The starting design was a nanobody set against a cyanobacterial coenzyme PQQ synthesis protein, possibly one domain of it. Every structure and binding effect here was predicted by computation, and none was measured.

Target sequence: MLELTTKIVQKEDLIAANLGNEVMMMSLETDNYFALDSVGSEIWHLIQHPVTIAEICAALQERYAVSADTCLADTQAFLQRMIDEKVAHVVES

Starting nanobody: QVQLQESGGGLVQAGGSLRLSCAKSGRDVRLRAMGWFRQAPGKEREFVAAIRLSDDITNYADSVKGRFTILRDKGMNTAYLQMNSLEPEDTAVYYCAAIKDGFSMLSQFDFWGQGTQVTVSS

Here is the predicted structure of the unmutated complex.
């Protein structure tokens, strides 16, 4: 389960491109093609280096009018999808 | 149910041009983006070009920049791929694909056409 202290980072060797302010990427391991919306793309950029879910939520709440509970739930669901698609991974501490 | 149908493929000599079309039919579902992908025999499917339908922002694979142009008809939900200066390495089955509009941070290309063959002879 992803917790507030969990660190997430982008997987290396990804093929990604931009479509305006939104990221497109391909997972070679799952053979899926994705597009991220503006919020998803912001999270993607934040995890270029290992960051905690707490740090991600703090950054998102600075820009968006969203409750902490909603921000956490949506961030967890998004990051779990990214981990399942093998484009991001948990950094164990 | 959304259906995508490609047309315009065929055989062309190197240096030539083709225009592919992708028509959307079926259920009236708003699309967020449309794109073109290709797969040559024995190779993995690769991205070619995409267009975001809200503002027509585009992106291209490096291998086709300057030669291919993605366009769309706003009224018809049709995407086009203008392919110029074709090379034998452009030979592939070209697939049209689309992302359904929605409120998700991550979306997949869930709608795919059957593909159209493009063959570039030397």
């Amino acid at each position: 389960m992803l917790e507030l202290t969990t660190k997430i980072v982008q997987k290396e060797d990804l093929i990604a491109a931009n479509l305006g302010n939104e990221v497109m990427m391909m997972s070679l391991e799952t053979d899926n093609y994705f597009a991220l919306d503006s919020v998803g793309s912001e999270i993607w950029h934040l995890i270029q280096h290992p960051v905690t879910i707490a740090e991600i939520c703090a950054a998102l709440q600075e820009r968006y009018a969203v409750s902490a509970d909603t921000c956490l739930a949506d961030t967890q669901a998004f990051l779990q999808r990214m981990i399942d698609e093998k484009v991001a991974h948990v950094v164990e501490s | 149910q959304v259906q995508l149908q490609e047309s315009g493929g065929g055989l062309v000599q190197a240096g030539g041009s083709l225009r592919l079309s992708c028509a959307k039919s079926g259920r009236d579902v708003r699309l967020r983006a449309m794109g073109w992908f290709r797969q040559a025999p024995g190779k993995e499917r690769e991205f070619v070009a995409a267009i975001r339908l809200s503002d027509d922002i585009t992106n291209y694979a490096d291998s086709v920049k300057g030669r291919f142009t993605i366009l769309r008809d706003k009224g018809m939900n049709t995407a086009y791929l203008q392919m110029n200066s074709l090379e034998p390495e452009d030979t592939a089955v070209y697939y049209c694909a689309a992302i359904k509009d929605g409120f998700s941070m991550l979306s997949q290309f869930d709608f795919w056409g059957q593909g159209t063959q493009v063959t570039v002879s030397s």

Residues are numbered sequentially along each chain, not by an antibody scheme. The nanobody's CDR3 ran alongside a target strand, making backbone hydrogen bonds to Tyr33, Ala35 and the adjoining Asp37, while its Met105 and Leu106 reached the helical face around the target's Phe78. CDR1 and CDR2 converged on the target's Glu22, and CDR2 and the framework covered its Leu19, Met24 and Tyr33. This was the first working design, the best so far against which a mutation was judged.

Round 1 tried Ile57→Phe in CDR2, where isoleucine rested on the target's Leu19 and Gly20. The mutation was predicted to weaken binding and was dropped. No reliable complex emerged, so new contacts could not be read, but a rigid ring may have been too bulky for this turn.

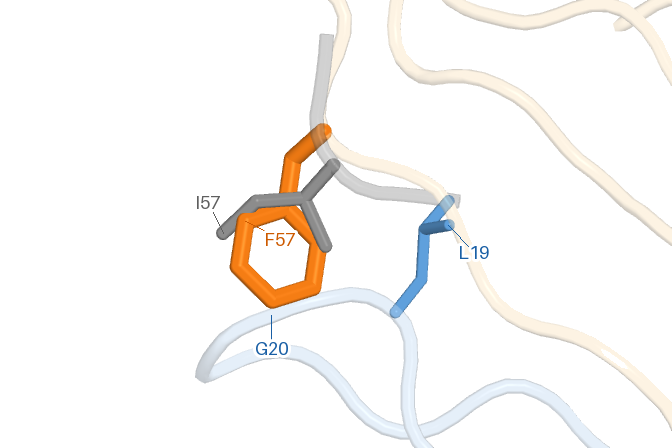
Ile57→Phe is shown by the target's Leu19 and Gly20, with the old side chain gray, the new one orange and target residues blue. Here and below, any dashes link polar atoms that lie close in one sampled model; only those that persist from model to model count as bonds in the text.

Round 2 made Ser107→Ile in CDR3, at a residue whose backbone hydrogen-bonded to that of the target's Ala35. Predicted binding weakened, and the binder's placement became uncertain. Backbone pairing requires close approach, which a branched side chain probably obstructed.

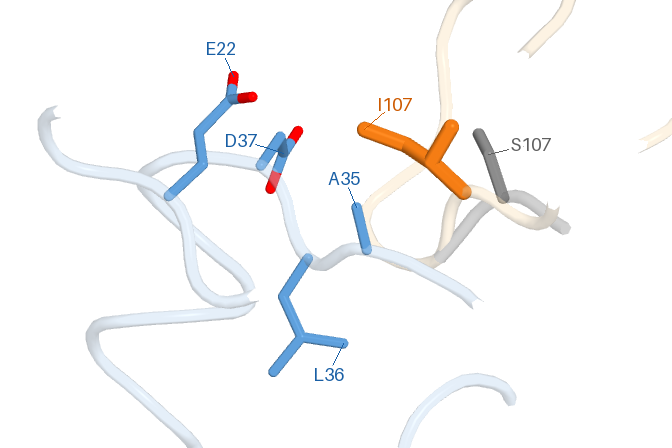
Ser107→Ile is shown with the target's Ala35, Leu36 and Asp37.

Arg52→Asn followed in round 3. This CDR2 arginine formed a salt bridge with the target's Glu22, hydrogen-bonded to Asn21 and the Leu19 backbone, and lay against Leu19. The swap was predicted to weaken binding and gave no trustworthy pose. Asparagine can hydrogen-bond, but presumably lacked the necessary reach and charge.

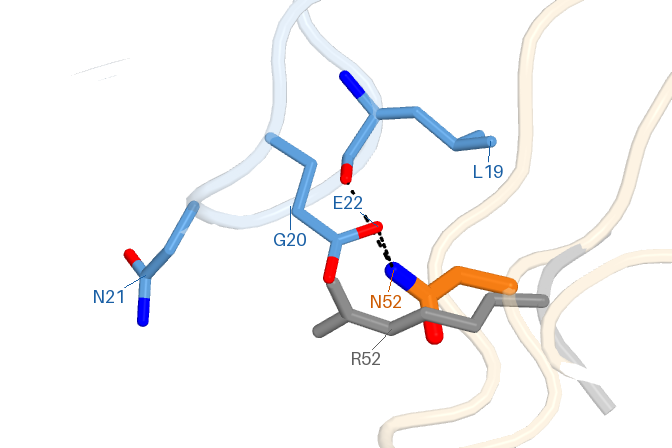
Arg52→Asn appears beside the target's Leu19, Asn21 and Glu22.

Round 4 tested Arg32→Phe in CDR1, replacing another salt-bridge partner of the target's Glu22 that also bonded to the Leu36 backbone and touched Asp37. Weaker binding was predicted, with no dependable arrangement of the chains. A neutral ring was likely a poor match for this acidic patch.

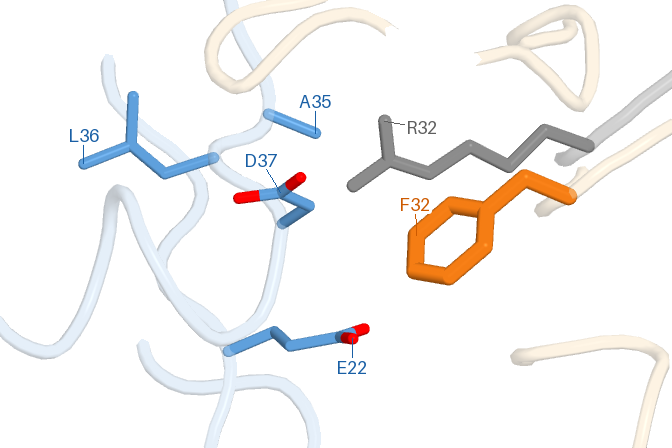
Arg32→Phe is drawn with the target's Glu22, Leu36 and Asp37.

Round 5 combined Met105→Leu + Gln108→Gly in CDR3. The methionine paired its backbone with the target's Asp37 and nestled among Val39, Gly40, Asp74 and Phe78; the glutamine hydrogen-bonded to Asn32 and Arg81 and leaned on Phe34. The pair was predicted to weaken binding. The complex was left undefined, and this round alone could not assign blame.

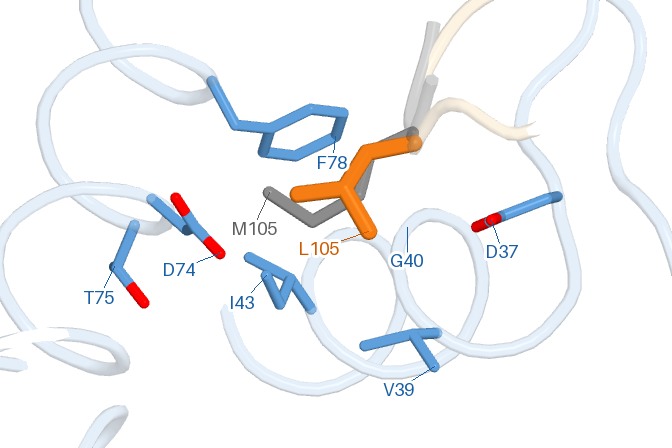
Met105→Leu is shown among the target's Asp37, Val39, Gly40, Asp74 and Phe78.

In round 6, Ala50→Leu enlarged a CDR2 residue touching the target's Met24. Predicted binding was essentially unchanged, so alanine stayed. Leucine reached Leu19 as well as Met24, but the binder's Arg52 lost its bond to Asn21 and its Phe109 lost Met24. The gain and losses may have cancelled.

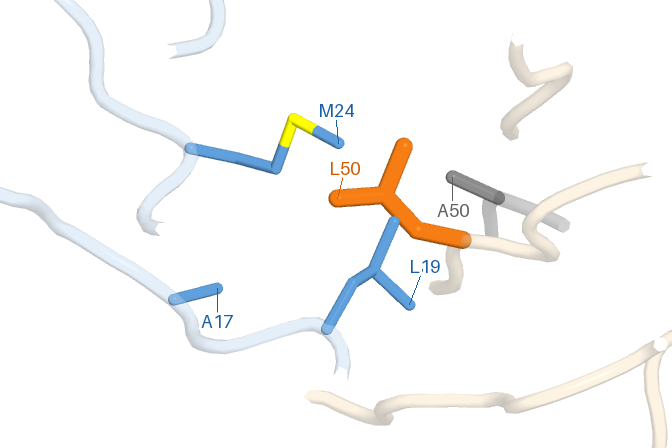
Ala50→Leu appears with the target's Ala17, Leu19 and Met24.

Round 7 introduced Ser107→Ala at the backbone partner of the target's Ala35. This made no appreciable difference to predicted binding and was not adopted. The backbone bond survived, suggesting that the serine hydroxyl contributed little.

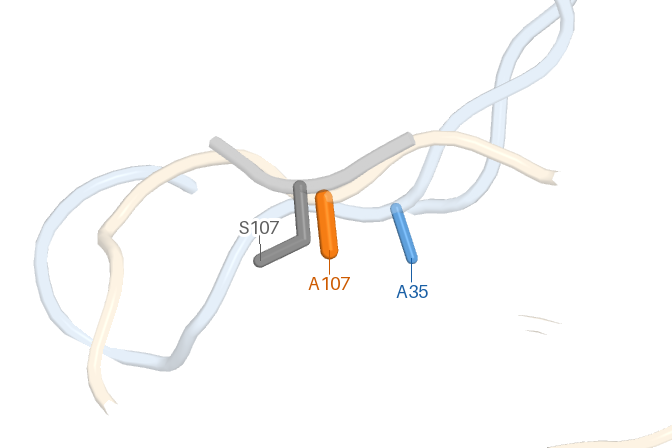
Ser107→Ala is shown beside the target's Ala35.

Round 8 tried Arg32→Asp, reversing the charge that paired with the target's Glu22 near Asp37. The change was predicted to weaken binding, and no convincing pose was found. Repulsion was plausible, although the phenylalanine result suggested that losing arginine was costly in itself.

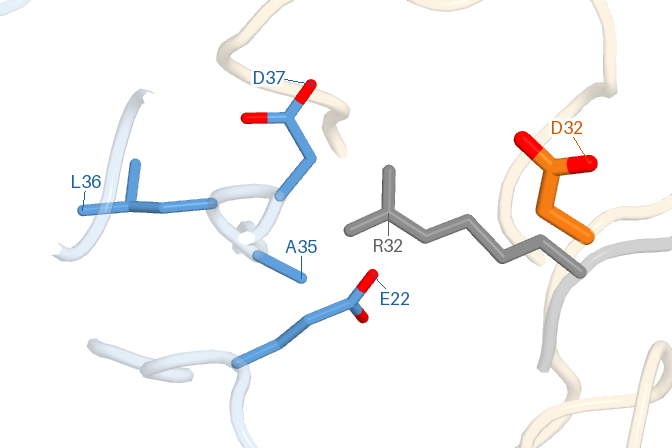
Arg32→Asp is drawn near the target's Glu22, Leu36 and Asp37.

With Ala50→Gly, round 9 removed the methyl group resting on the target's Met24. Binding was predicted to weaken, and the docking was unresolved. Since alanine and leucine were both tolerated, this spot seemed to need some nonpolar filling, though glycine might also have loosened the binder's strand.

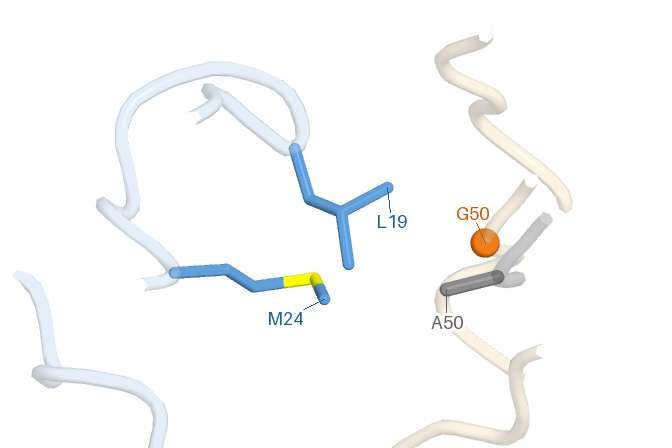
Ala50→Gly appears with the target's Leu19 and Met24.

Round 10 made Ser104→Lys at a CDR3 residue that only grazed the target's Asp37. The prediction was for weaker binding, without a credible complex. So marginal a contact did not explain the loss, and a nearby acid evidently did not guarantee a useful salt bridge.

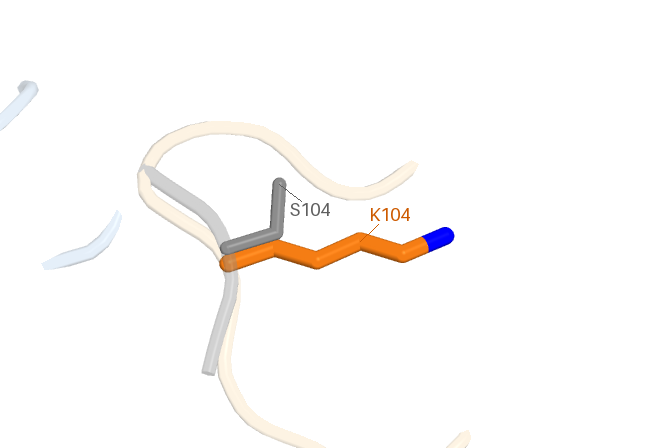
Ser104→Lys is shown with no target residue close enough to be drawn.

Round 11 joined Arg52→Asn + Ser104→Tyr, altering both the arginine that gripped the target's Leu19, Asn21 and Glu22 and the serine at the edge of Asp37. Together they were predicted to weaken binding and yielded no reliable structure. Arg52→Asn had done likewise alone, so tyrosine offered no rescue, and its own effect remained unknown.

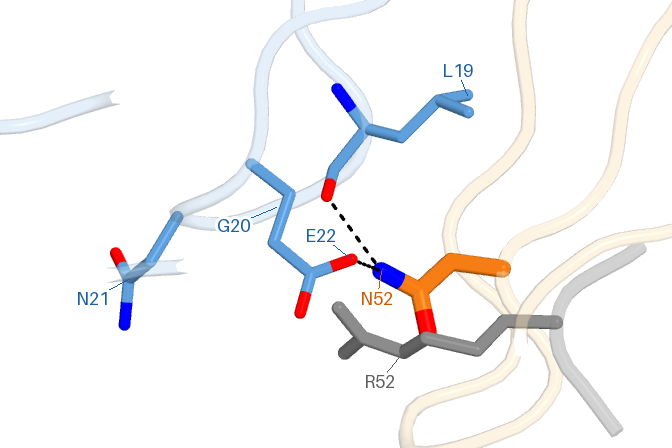
Arg52→Asn is shown against the target's Leu19, Gly20, Asn21 and Glu22.

Round 12 brought Ile51→Met + Ile57→Gly to CDR2. The first isoleucine brushed the target's Leu19, while the second lay on Leu19 and Gly20. Predicted binding weakened, and the pose was again uncertain. Uncovering Leu19 was a possible cause, but the mutations were not tested separately.

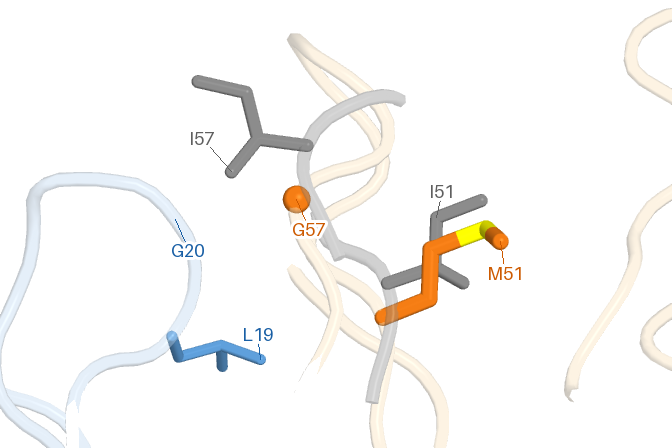
Ile51→Met + Ile57→Gly is drawn with the target's Leu19 and Gly20.

Round 13 tested Met105→Leu alone, at the residue lodged between the target's Asp37, Val39, Gly40, Asp74 and Phe78. It was predicted to weaken binding, with no settled placement, and so could have accounted for round 5. Both side chains are hydrophobic, suggesting that methionine's slender, flexible shape mattered.

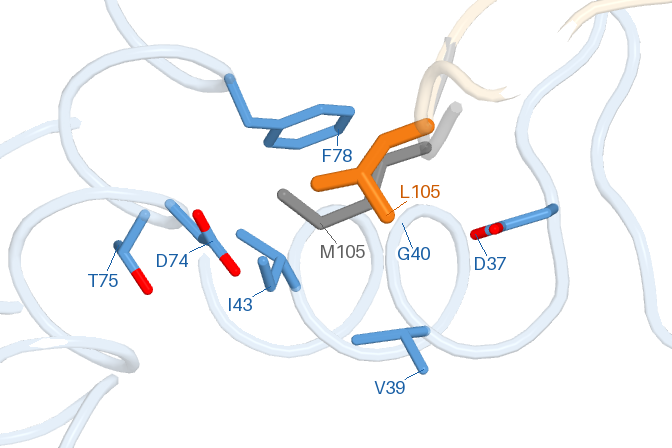
Met105→Leu appears amid the target's Val39, Gly40, Ile43, Asp74 and Phe78.

In round 14, Gln108→Lys replaced the CDR3 glutamine that bonded to the target's Asn32 and Arg81 and touched Phe34. This was predicted to strengthen binding and entered the working design. Lysine gave up those hydrogen bonds, lay along Asn32 and Phe34, and formed a salt bridge with the target's Glu85. The binder's framework Glu44 also met the target's Leu28. The new charge pair was the likeliest benefit, with lysine's hydrocarbon stem preserving the packing.

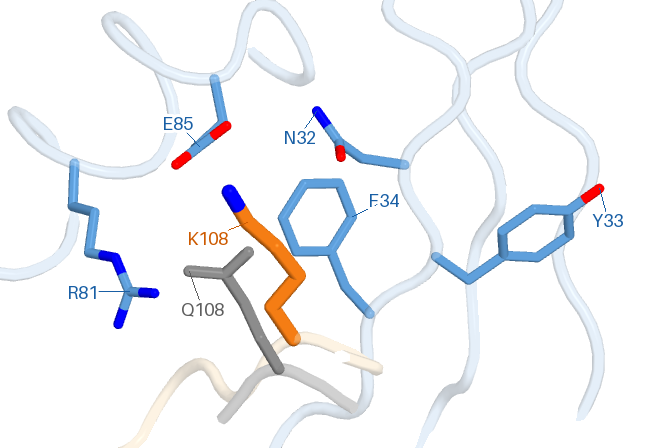
Gln108→Lys is shown with the target's Asn32, Phe34, Arg81 and Glu85.

Round 15 paired Arg32→Glu + Met105→Arg, changing a salt-bridge partner of the target's Glu22 and the methionine beside its Phe78. Weaker binding was predicted, and both were discarded. Arg105 kept the backbone bond and most of the packing and added a salt bridge to Asp37, but Glu32 found no stable partner. The binder's Arg52 and Ile57 loosened their hold on Leu19, and its Glu44 left Leu28. Losing Arg32 fitted earlier results, though neither mutation was isolated.

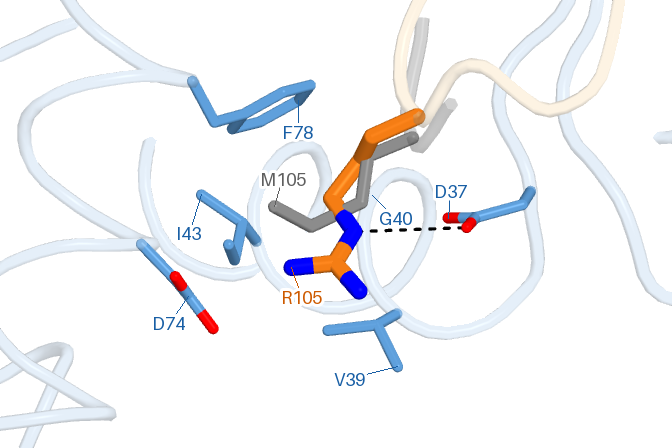
Met105→Arg is drawn among the target's Asp37, Val39, Gly40 and Phe78.

Round 16 tried Ser107→Gly, again opposite the backbone of the target's Ala35. It was predicted to strengthen binding greatly and joined Lys108 in the working design. The backbone bond persisted, and the binder's Phe103 settled onto the target's Ala35, Leu36 and Asp37, although Arg32 lost its bond to Leu36 and Met105 left Gly40. With isoleucine unfavorable and alanine neutral, the likely explanation was that glycine's lack of a side chain, or its backbone freedom, let CDR3 seat better.

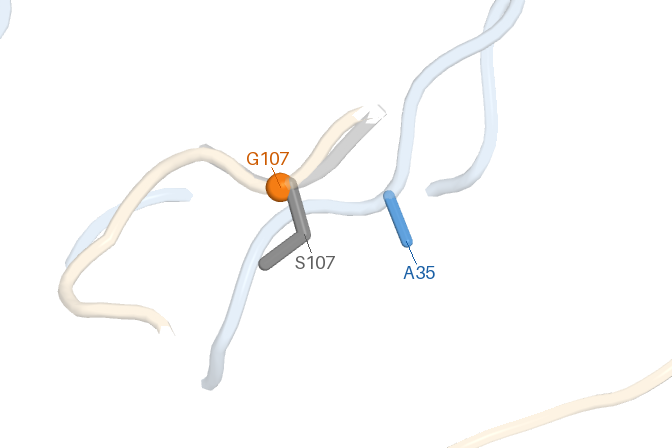
Ser107→Gly appears next to the target's Ala35.

Round 17 made Met105→Pro, where methionine now hydrogen-bonded through its backbone to the target's Asp37 and contacted Val39, Asp74 and Phe78. Predicted binding weakened sharply, so methionine stayed. Proline kept a backbone bond to Asp37 but packed only against Phe78. The binder's Arg32 lost its salt bridge and its Phe103 left Ala35 and Leu36, despite new bonds from its Arg45 and Ser104 to the target's Asp31 and Arg81, respectively. Short, rigid and lacking a backbone NH, proline probably underfilled the site and distorted the loop.

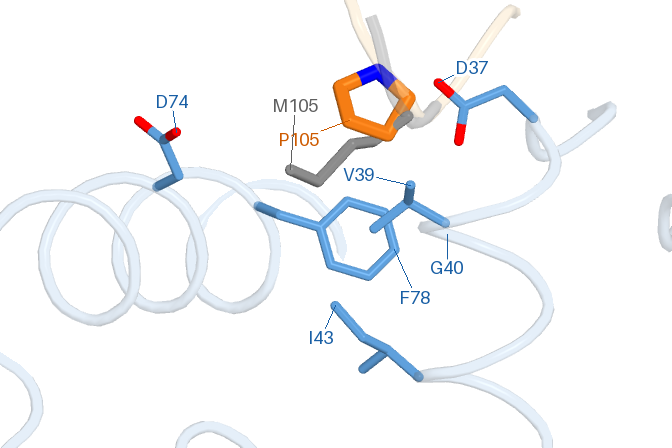
Met105→Pro is shown with the target's Asp37, Val39, Asp74 and Phe78.

Round 18 combined Ala33→Ile + Ile57→Val. The CDR1 alanine scarcely reached the target's Leu19, while the CDR2 isoleucine covered Leu19 and Gly20. The pair was predicted to strengthen binding, and both were carried forward. Ile33 now packed against Leu19, and Val57 retained Leu19 while releasing Gly20. A snugger hydrophobic surround for Leu19 was a reasonable interpretation, but neither mutation could be credited alone.

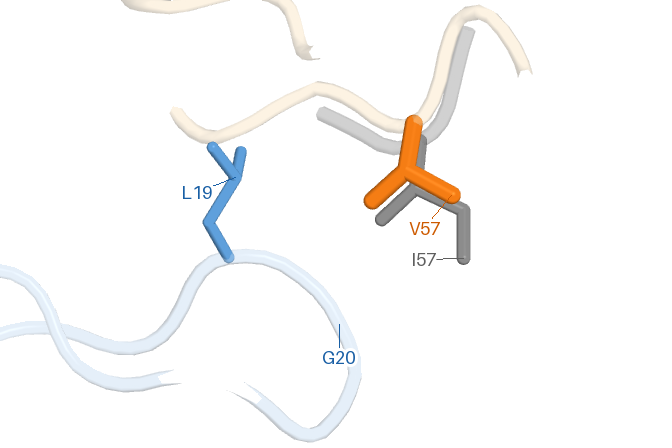
Ile57→Val is drawn beside the target's Leu19 and Gly20.

Round 19 tested Phe103→Pro + Leu106→Ile in CDR3. The phenylalanine lay on the target's Leu36 and Asp37; the leucine sat among Phe34, Leu36, Phe78, Arg81 and Met82, with a backbone bond to Arg81. The combination was predicted to weaken binding and was set aside. Pro103 made no lasting contact, and Ile106 lost Phe78, Met82 and the Arg81 bond. Smaller contacts shifted both ways elsewhere. Reduced hydrophobic packing at either position could have been responsible.

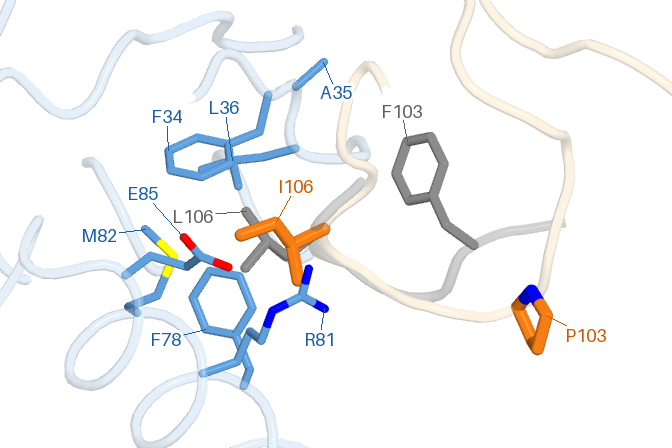
Phe103→Pro + Leu106→Ile appears with the target's Phe34, Leu36, Phe78, Arg81 and Met82.

The best design overall was that of round 18, carrying Ala33→Ile + Ile57→Val + Ser107→Gly + Gln108→Lys. It had a confidently modelled interface and was predicted to bind far more strongly than the start.

Final nanobody: QVQLQESGGGLVQAGGSLRLSCAKSGRDVRLRIMGWFRQAPGKEREFVAAIRLSDDVTNYADSVKGRFTILRDKGMNTAYLQMNSLEPEDTAVYYCAAIKDGFSMLGKFDFWGQGTQVTVSS

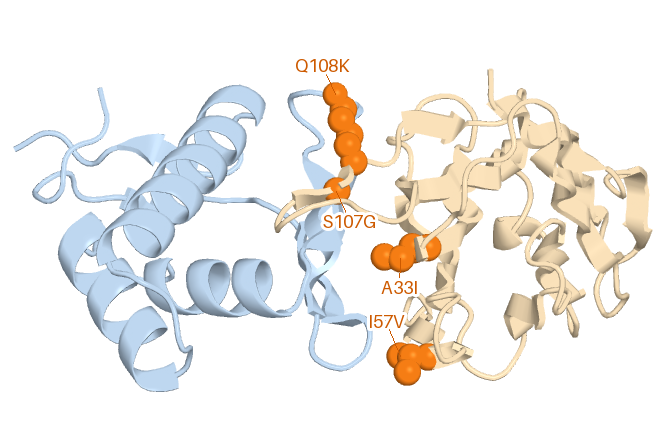
The final complex is shown with the target pale blue, the binder pale orange and the side chains that differ from the start as orange spheres.

For this target, the predictions favored a CDR3 paired closely with the backbone of the target's Tyr33, Ala35 and Asp37, with glycine at binder position 107. They favored flexible Met105 and, less certainly, Leu106 against the face around the target's Phe78, with the binder's Phe103 over Leu36. Long, positive side chains suited the target's acids: Arg32 and Arg52 for Glu22, and Lys108 for Glu85. The target's Leu19 and Met24 were best served by modest aliphatic residues at binder positions 33, 50 and 57, while the binder's Phe37, Phe47 and Phe109, never varied, covered the target's Tyr33 and Met24. The predictions argued against replacing either arginine, and against bulk at binder position 107, phenylalanine at 57, glycine at 50, lysine at 104, and leucine or proline at 105.